The starting design is an 86-residue helical minibinder against a surface-adhesin protein E-like domain-containing protein from Variovorax sp. Its first helix lies across the target and supplies most of the interface, while its third helix rests against a neighboring strand. All structures and binding outcomes here come from computation, and none has been measured.

Target sequence: MQISYRASTCLFLLCGALTAQAGWFTVAGIAGDDRGDYVQVDPVTLRFDGALRWLDVRVSRAAERTSTEGVRFRSFQGVAEVDCSASTARYVSATFHAEPHFAGAPIARFDYPRDRVRPMAFRQIEGNVSARVVRAACAVEPPGSDPTPSGEGPVGPDRGSAR

Starting design: MKLEKKIREFLIALLEYYFIDLFKSLKKSGKGGVVNFSELSDKLNDEEFKEFFKEAMKIYEKAQKKGDYEEAYKEFKELFKKYEKK

This is the structural model for those sequences.
């Protein structure tokens, strides 16, 4: 008499392929460029709370860099928090990789509280990318808020304050 | 995949901010008219919009590196016509 292990489990462990719904859009550089820096955002992750916005951002670097925490990395993915009242952005968290293109296992992960700001600066990447991402995130009306008068391009000084 | 309205608004705002400087420097040509990203976006399904965004950003990146905004405008106008005819 044989007894085989007829394991009928592991049915729900393969939904990883459907996570391809992450929609990385390249906003600087060329995606997959081993020799260049590139920046991507995932607008599917865009969230709102008053003057705050959050979205996932990732950066692949042309060469190894060292983070403030001493991590030697080639790429990272983080959650950016945009403050539309200040027109600034910071990382809330970041996950670092030793390889470009976010490949391989993470080698470090950090959370950044507000008393230890890590600016979303994209240093040494041309095109004012941080400012453009901030402005775009702040141009979107939060769900459920009343529409403000549209900026027909020209905008009065009432945009320059805590809006 | 799905590009909900807020996602499209964000991406359109990005395109507008990237291309504002191009259009300002080329407005003197007079012909070319206004580029309406929102109107084009309404005509595109999600996959068409993703491809349009990717191609537009490639044109911008080339223009930024070379400083050749007249060529970038021509390429962009051809790109816009390609997708407008869909």
């Amino acid at each position: 008499m044989q007894i085989s292990y007829r394991a009928s489990t592991c049915l729900f462990l393969l939904c990883g392929a459907l996570t391809a719904q992450a929609g990385w859009f390249t906003v600087a550089g060329i995606a997959g460029d081993d020799r260049g820096d590139y920046v991507q955002v995932d607008p599917v992750t865009l969230r709102f709370d008053g003057a705050l916005r959050w979205l996932d951002v990732r950066v692949s670097r042309a060469a190894e860099r060292t983070s403030t925490e001493g991590v030697r990395f080639r790429s990272f993915q983080g959650v950016a928090e945009v403050d539309c009242s200040a027109s600034t952005a910071r990382y809330v968290s970041a996950t670092f990789h030793a390889e470009p293109h976010f490949a391989g296992a993470p080698i470090a992960r950090f959370d950044y509280p507000r008393d230890r700001v890590r600016p979303m600066a994209f240093r040494q990447i041309e095109g004012n990318v941080s400012a453009r991402v901030v402005r775009a995130a702040c141009a979107v009306e939060p769900p459920g808020s009343d529409p403000t008068p549209s900026g027909e391009g020209p905008v009065g000084p009432d945009r320059g304050s805590a809006r | 995949m799905k590009l909900e309205k807020k996602i499209r608004e964000f991406l359109i705002a990005l395109l507008e901010y990237y291309f504002i400087d191009l259009f300002k420097s080329l407005k003197k040509s007079g012909k070319g008219g206004v580029v309406n990203f929102s109107e084009l976006s309404d005509k595109l399904n999600d996959e068409e919009f993703k491809e349009f965004f990717k191609e537009a950003m490639k044109i911008y990146e080339k223009a930024q590196k070379k400083g050749d905004y007249e060529e970038a405008y021509k390429e962009f106008k051809e790109l816009f016509k390609k997708y407008e005819k869909k």

On binder helix 1, I7, F10, L11, A13 and L14 cover a nonpolar patch that includes target F25, V41, P43 and A136. Further along, binder Y17, Y18 and D21 meet a positively charged area formed by target R132 and R135. From helix 3, K50 and F53 lean on target F25, and M57 on target V27. Each design is compared with the parent, meaning the best design so far, and a replacement is carried forward only when it brings a predicted gain.

D21L puts leucine in place of a helix 1 aspartate that forms a salt bridge with target R132. The result is a large predicted loss. Leucine finds no lasting partner, and binder L3 and L14 lose their contacts with target F25 and V133, respectively. Removing a negative charge beside the target's arginines is the likely cost.

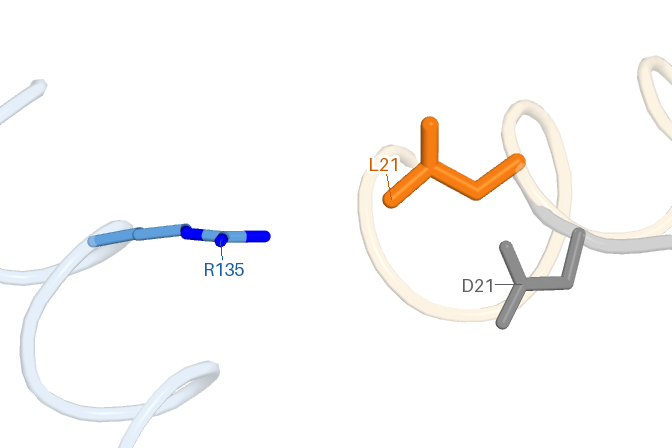
D21L near target R135, with the old binder laid onto the new pose, the old side chain in gray, the new one in orange and the target residue in blue. Here and below, any dashes link polar atoms that lie close in one sampled model; the text counts only contacts that most of the models share.

K6S shortens a helix 1 lysine that only grazes target L46 and V140. This gives a predicted loss. The serine sits against target F48 and binder Y17 gains a backbone hydrogen bond to target R132, while binder L3 leaves target F25. These mixed changes offer no clear explanation.

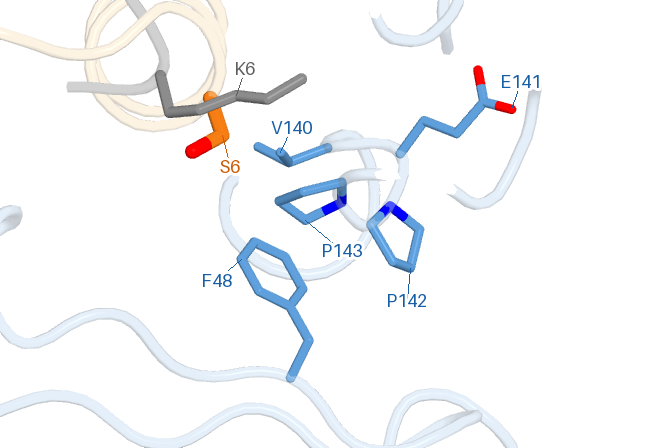
K6S with target F48, V140, E141, P142 and P143.

On helix 3, F53V replaces a phenylalanine that rests against target F25. A predicted loss follows. Valine still reaches F25, though a small branched side chain probably covers that ring less well than another aromatic does. Elsewhere, binder F10 and L14 pick up contacts, while binder L3 and E61 lose some.

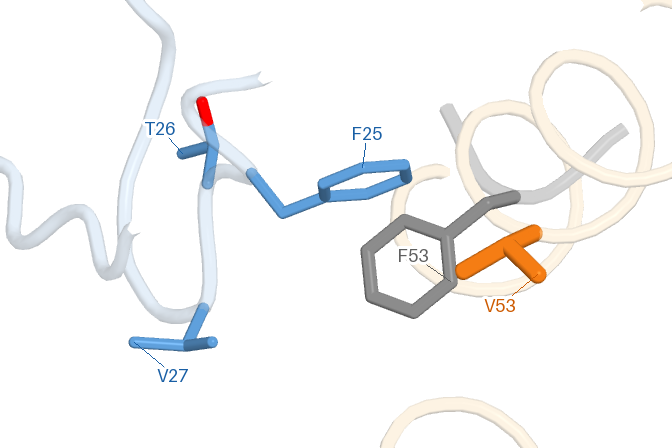
F53V beside target F25, T26 and V27.

Y17D exchanges a helix 1 tyrosine, which lies against target R135 and A136, for aspartate. The predicted gain is large, and this design becomes the parent. D17 forms salt bridges with both target R132 and R135, and it also packs against R132 and makes a backbone hydrogen bond to it. Binder F10 adds a contact with target V140. A carboxylate between two arginines plausibly complements their charge much better than the neutral ring does.

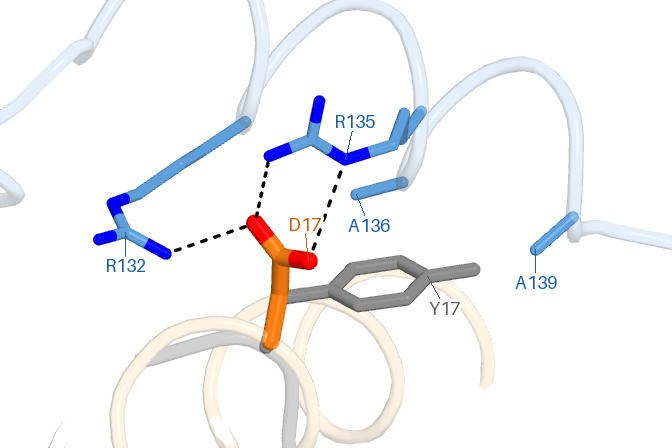
Y17D with target R132, R135, A136 and A139.

K6S is now made in the parent carrying D17, where the lysine touches target V140. Predicted binding is essentially unchanged. Serine again meets target F48, and binder F10 gives up its contact with target V140. The same replacement is unfavorable in the starting design, so its effect appears to depend on the rest of the interface.

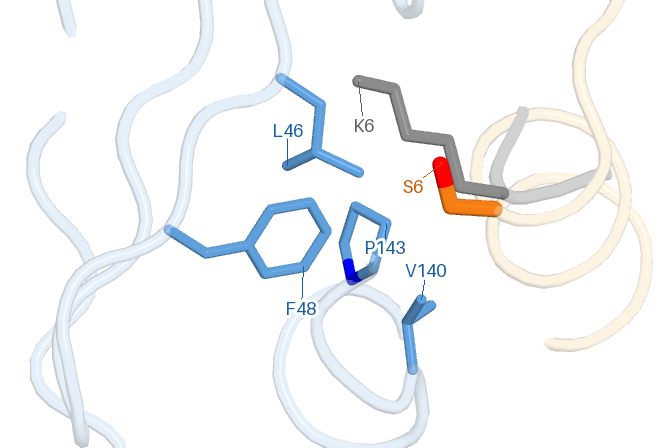
K6S with target L46, F48, V140 and P143.

K6V swaps that same lysine, with its contact to target V140, for a small hydrophobic residue. There is neither a predicted gain nor a loss, so K6 stays. Valine settles against target F48 and P143, while binder M1 loses target G23. This edge of the interface seems able to trade one modest contact for another.

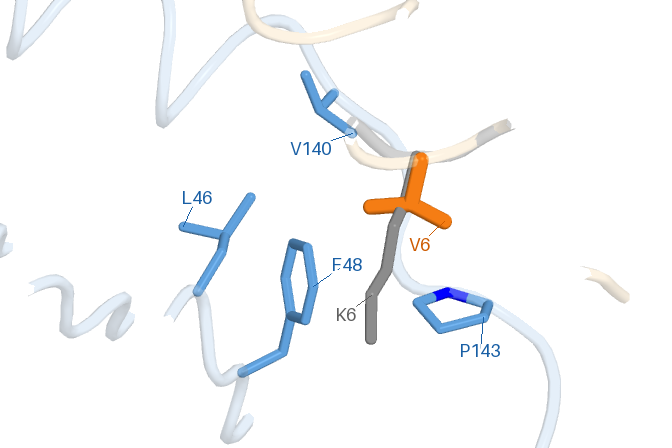
K6V among target L46, F48, V140 and P143.

L11F enlarges a helix 1 leucine that sits against target F25 and P43. The design shows a large predicted loss. Phenylalanine keeps both partners and adds target V41, and binder L14 reaches target V27, so missing contacts are not the explanation. The ring may be the wrong shape for a space that leucine fills comfortably.

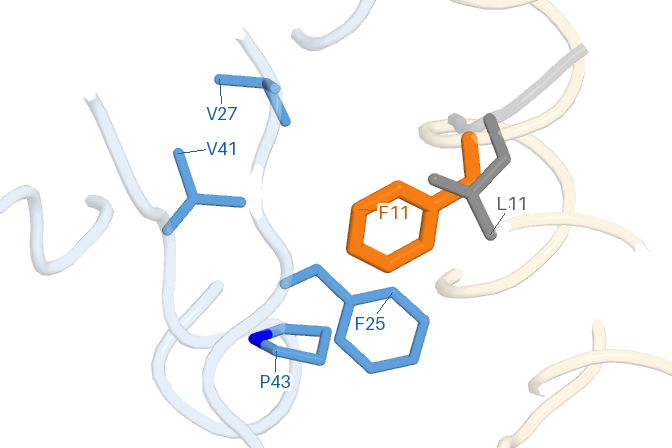
L11F with target F25, V27, V41 and P43.

F10E introduces glutamate where a helix 1 phenylalanine contacts target V41, P43, L46, L55, A136, A137 and V140. The predicted loss is large, and the binder can no longer be placed reliably on the target. The likely reason is that this hydrophobic pocket loses its aromatic occupant and offers a carboxylate nothing in return for shedding water.

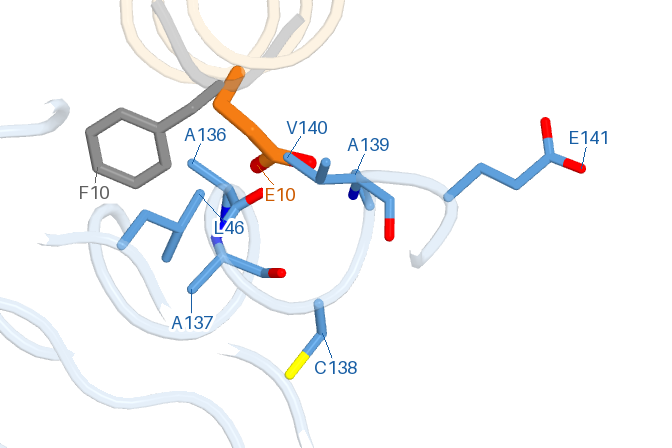
F10E, with the variant laid onto the earlier design's pose, near target L46 and A136 through E141.

D21E lengthens the aspartate that pairs with target R132 while keeping its charge. The prediction stays about level, and D21 is retained. Glutamate makes no persistent target contact, which is also true of leucine at this position. Negative charge nearby may be enough without a fixed salt bridge, or binder D17, absent from the leucine design, may now make that bridge less important.

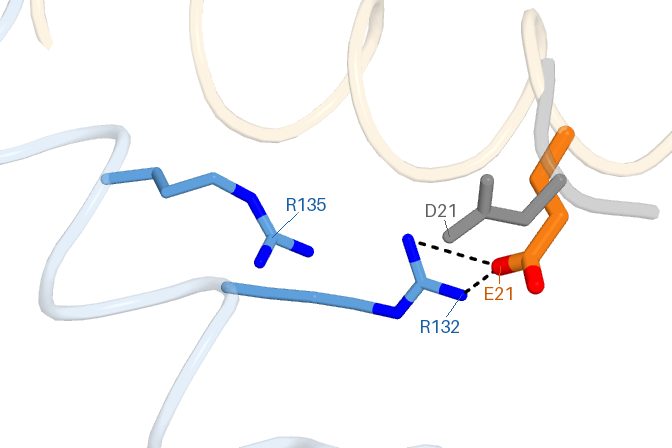
D21E near target R132 and R135.

F19G removes the side chain of a helix 1 phenylalanine that has no stable contact with the target. It yields a predicted gain, so the parent now carries both D17 and G19. Glycine does not engage the target either. Binder K6 gains a hydrogen bond to the backbone of target L46, and binder L14 trades target V133 for V27. A small adjustment in how the helix sits could be responsible, but the cause is uncertain, particularly since glycine usually destabilizes helices.

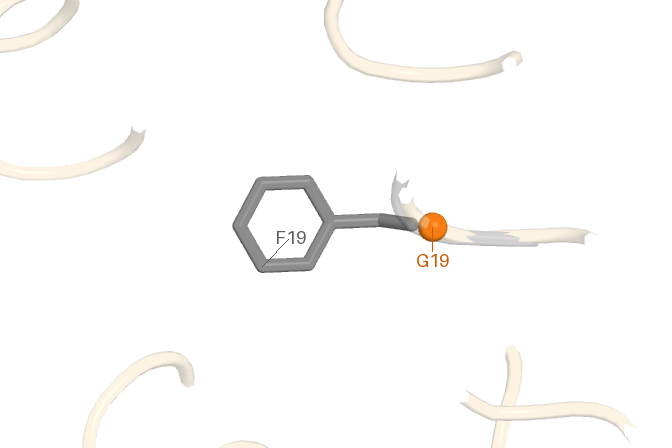
F19G, with no target residue close enough to be drawn.

F49L trims a helix 3 phenylalanine that likewise has no lasting partner on the target. Here the outcome is a predicted loss. Leucine also stays off the target, and binder L3, L11 and L14 lose contact with target F25, P43 and V27, respectively. F49 may help hold helix 1 in position through packing within the binder.

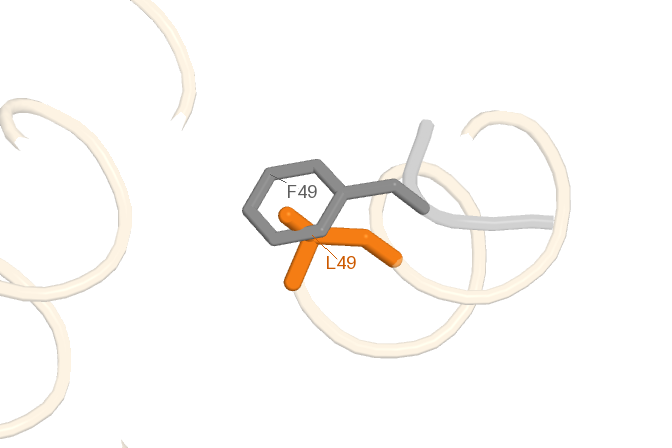
F49L, with no target residue near enough to show.

K50R substitutes arginine for the helix 3 lysine lying against target F25. Little changes in predicted binding, and the parent stands. Arginine keeps that contact, although binder M1 leaves target F25 and binder K6 loses its hydrogen bond to target L46. Either long, positively charged side chain can presumably lie along the ring.

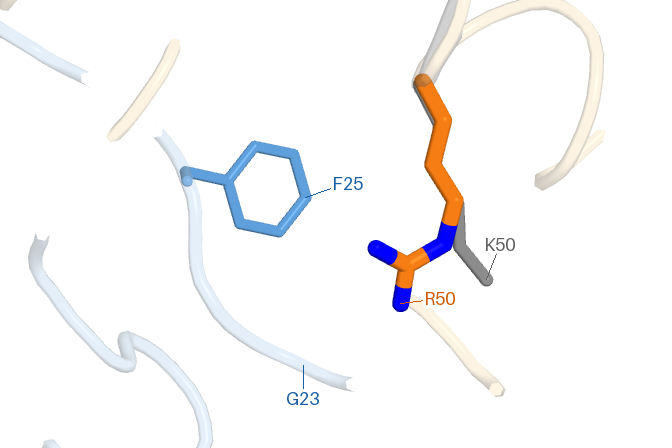
K50R with target G23 and F25.

M57Y places tyrosine at a helix 3 position where methionine touches target V27. A large predicted loss results, with no trustworthy bound arrangement from which to read contacts. One possibility is that flexible methionine adapts to the target strand where a rigid, bulky ring cannot.

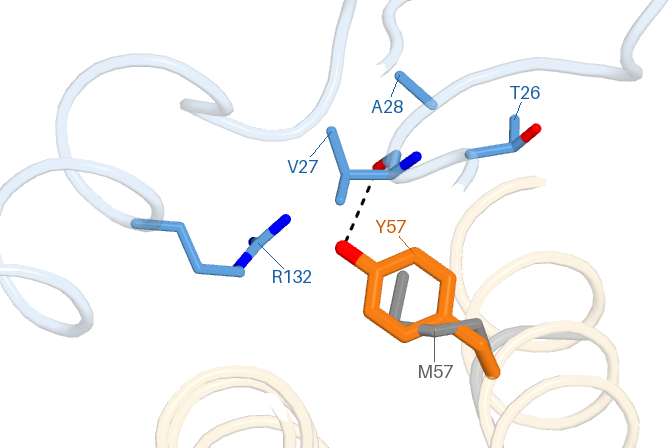
M57Y with target T26, V27, A28 and R132.

L11V shortens the leucine that contacts target F25 and P43. This brings a large predicted loss. Valine still touches both, but binder L3 leaves target F25, binder K6 shifts from target L46 to V140 and E141, and binder F53 adds target T26. Since both larger and smaller side chains fare poorly, the site probably needs a close match in shape.

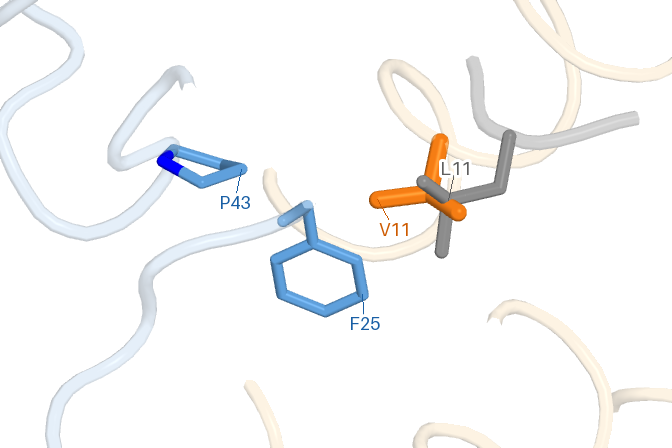
L11V against target F25 and P43.

Y18K replaces a helix 1 tyrosine that hydrogen bonds to the backbone of target V27 and lies against target R132. The design suffers a large predicted loss. Lysine only brushes those two residues, binder L14 loses contact with both, and binder K6 loses its bond to target L46. Tyrosine probably ties the target's strand and helix together, whereas lysine brings a positive charge next to an arginine.

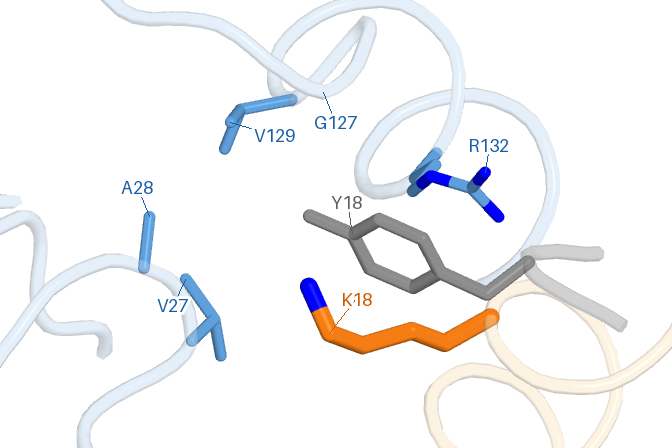
Y18K with target V27, A28, G127, V129 and R132.

L11I keeps the size of the leucine against target F25 and P43 but moves its branch point. The outcome is a predicted loss, milder than with valine. Isoleucine retains both partners, binder K6 moves from target L46 to V140, and binder F53 gains target T26. Matching the volume seems to help, but branching next to the backbone may fit less well and is less favorable in a helix.

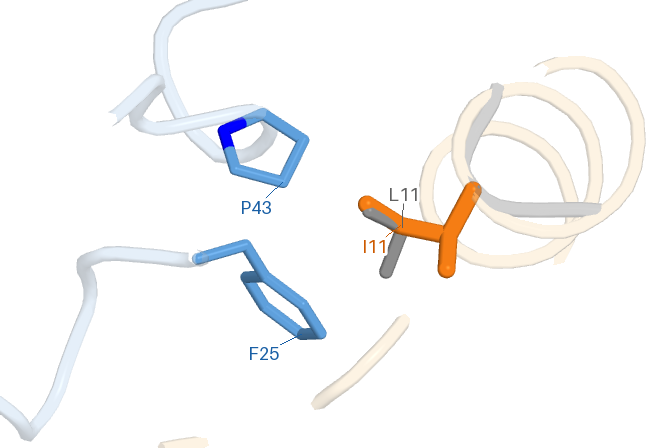
L11I beside target F25 and P43.

The best design overall carries Y17D and F19G. It shows a large predicted gain over the start, and its interface is modelled with confidence.

Final design: MKLEKKIREFLIALLEDYGIDLFKSLKKSGKGGVVNFSELSDKLNDEEFKEFFKEAMKIYEKAQKKGDYEEAYKEFKELFKKYEKK

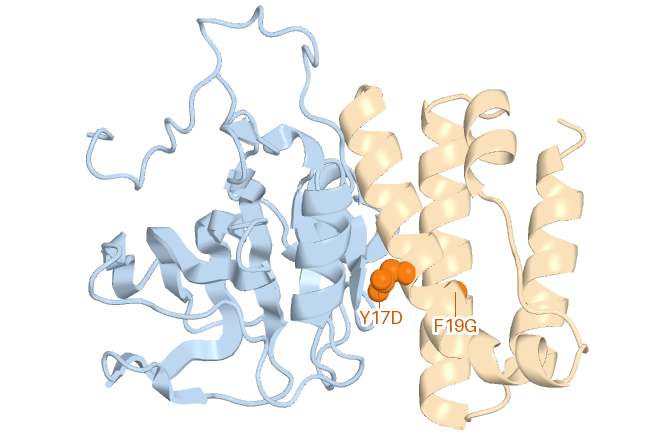
The whole final complex, with the target in pale blue, the binder in pale orange and the changed positions, Y17D and F19G, as orange spheres.

The predictions favor a binder that combines a closely fitted hydrophobic face with negative charge toward target R132 and R135. On helix 1, that means phenylalanine at 10 for the pocket around target V41, P43 and L55, and leucine at 11 against target F25 and P43. It also means aspartate at 17 between the arginines, tyrosine at 18 reaching the backbone of target V27, and an acidic residue at 21. On helix 3, they favor F53 and M57 against the target strand, lysine or arginine at 50, and F49 in a probable supporting role. Binder position 6 tolerates serine or valine once D17 is present, and glycine is preferred to phenylalanine at 19 for reasons that remain unclear.

The replacements predicted to weaken binding most are glutamate at binder position 10, a larger or smaller side chain at 11, lysine at 18, leucine at 21 and tyrosine at 57. Isoleucine at 11 and trimming the aromatics at 49 or 53 carry lesser predicted losses.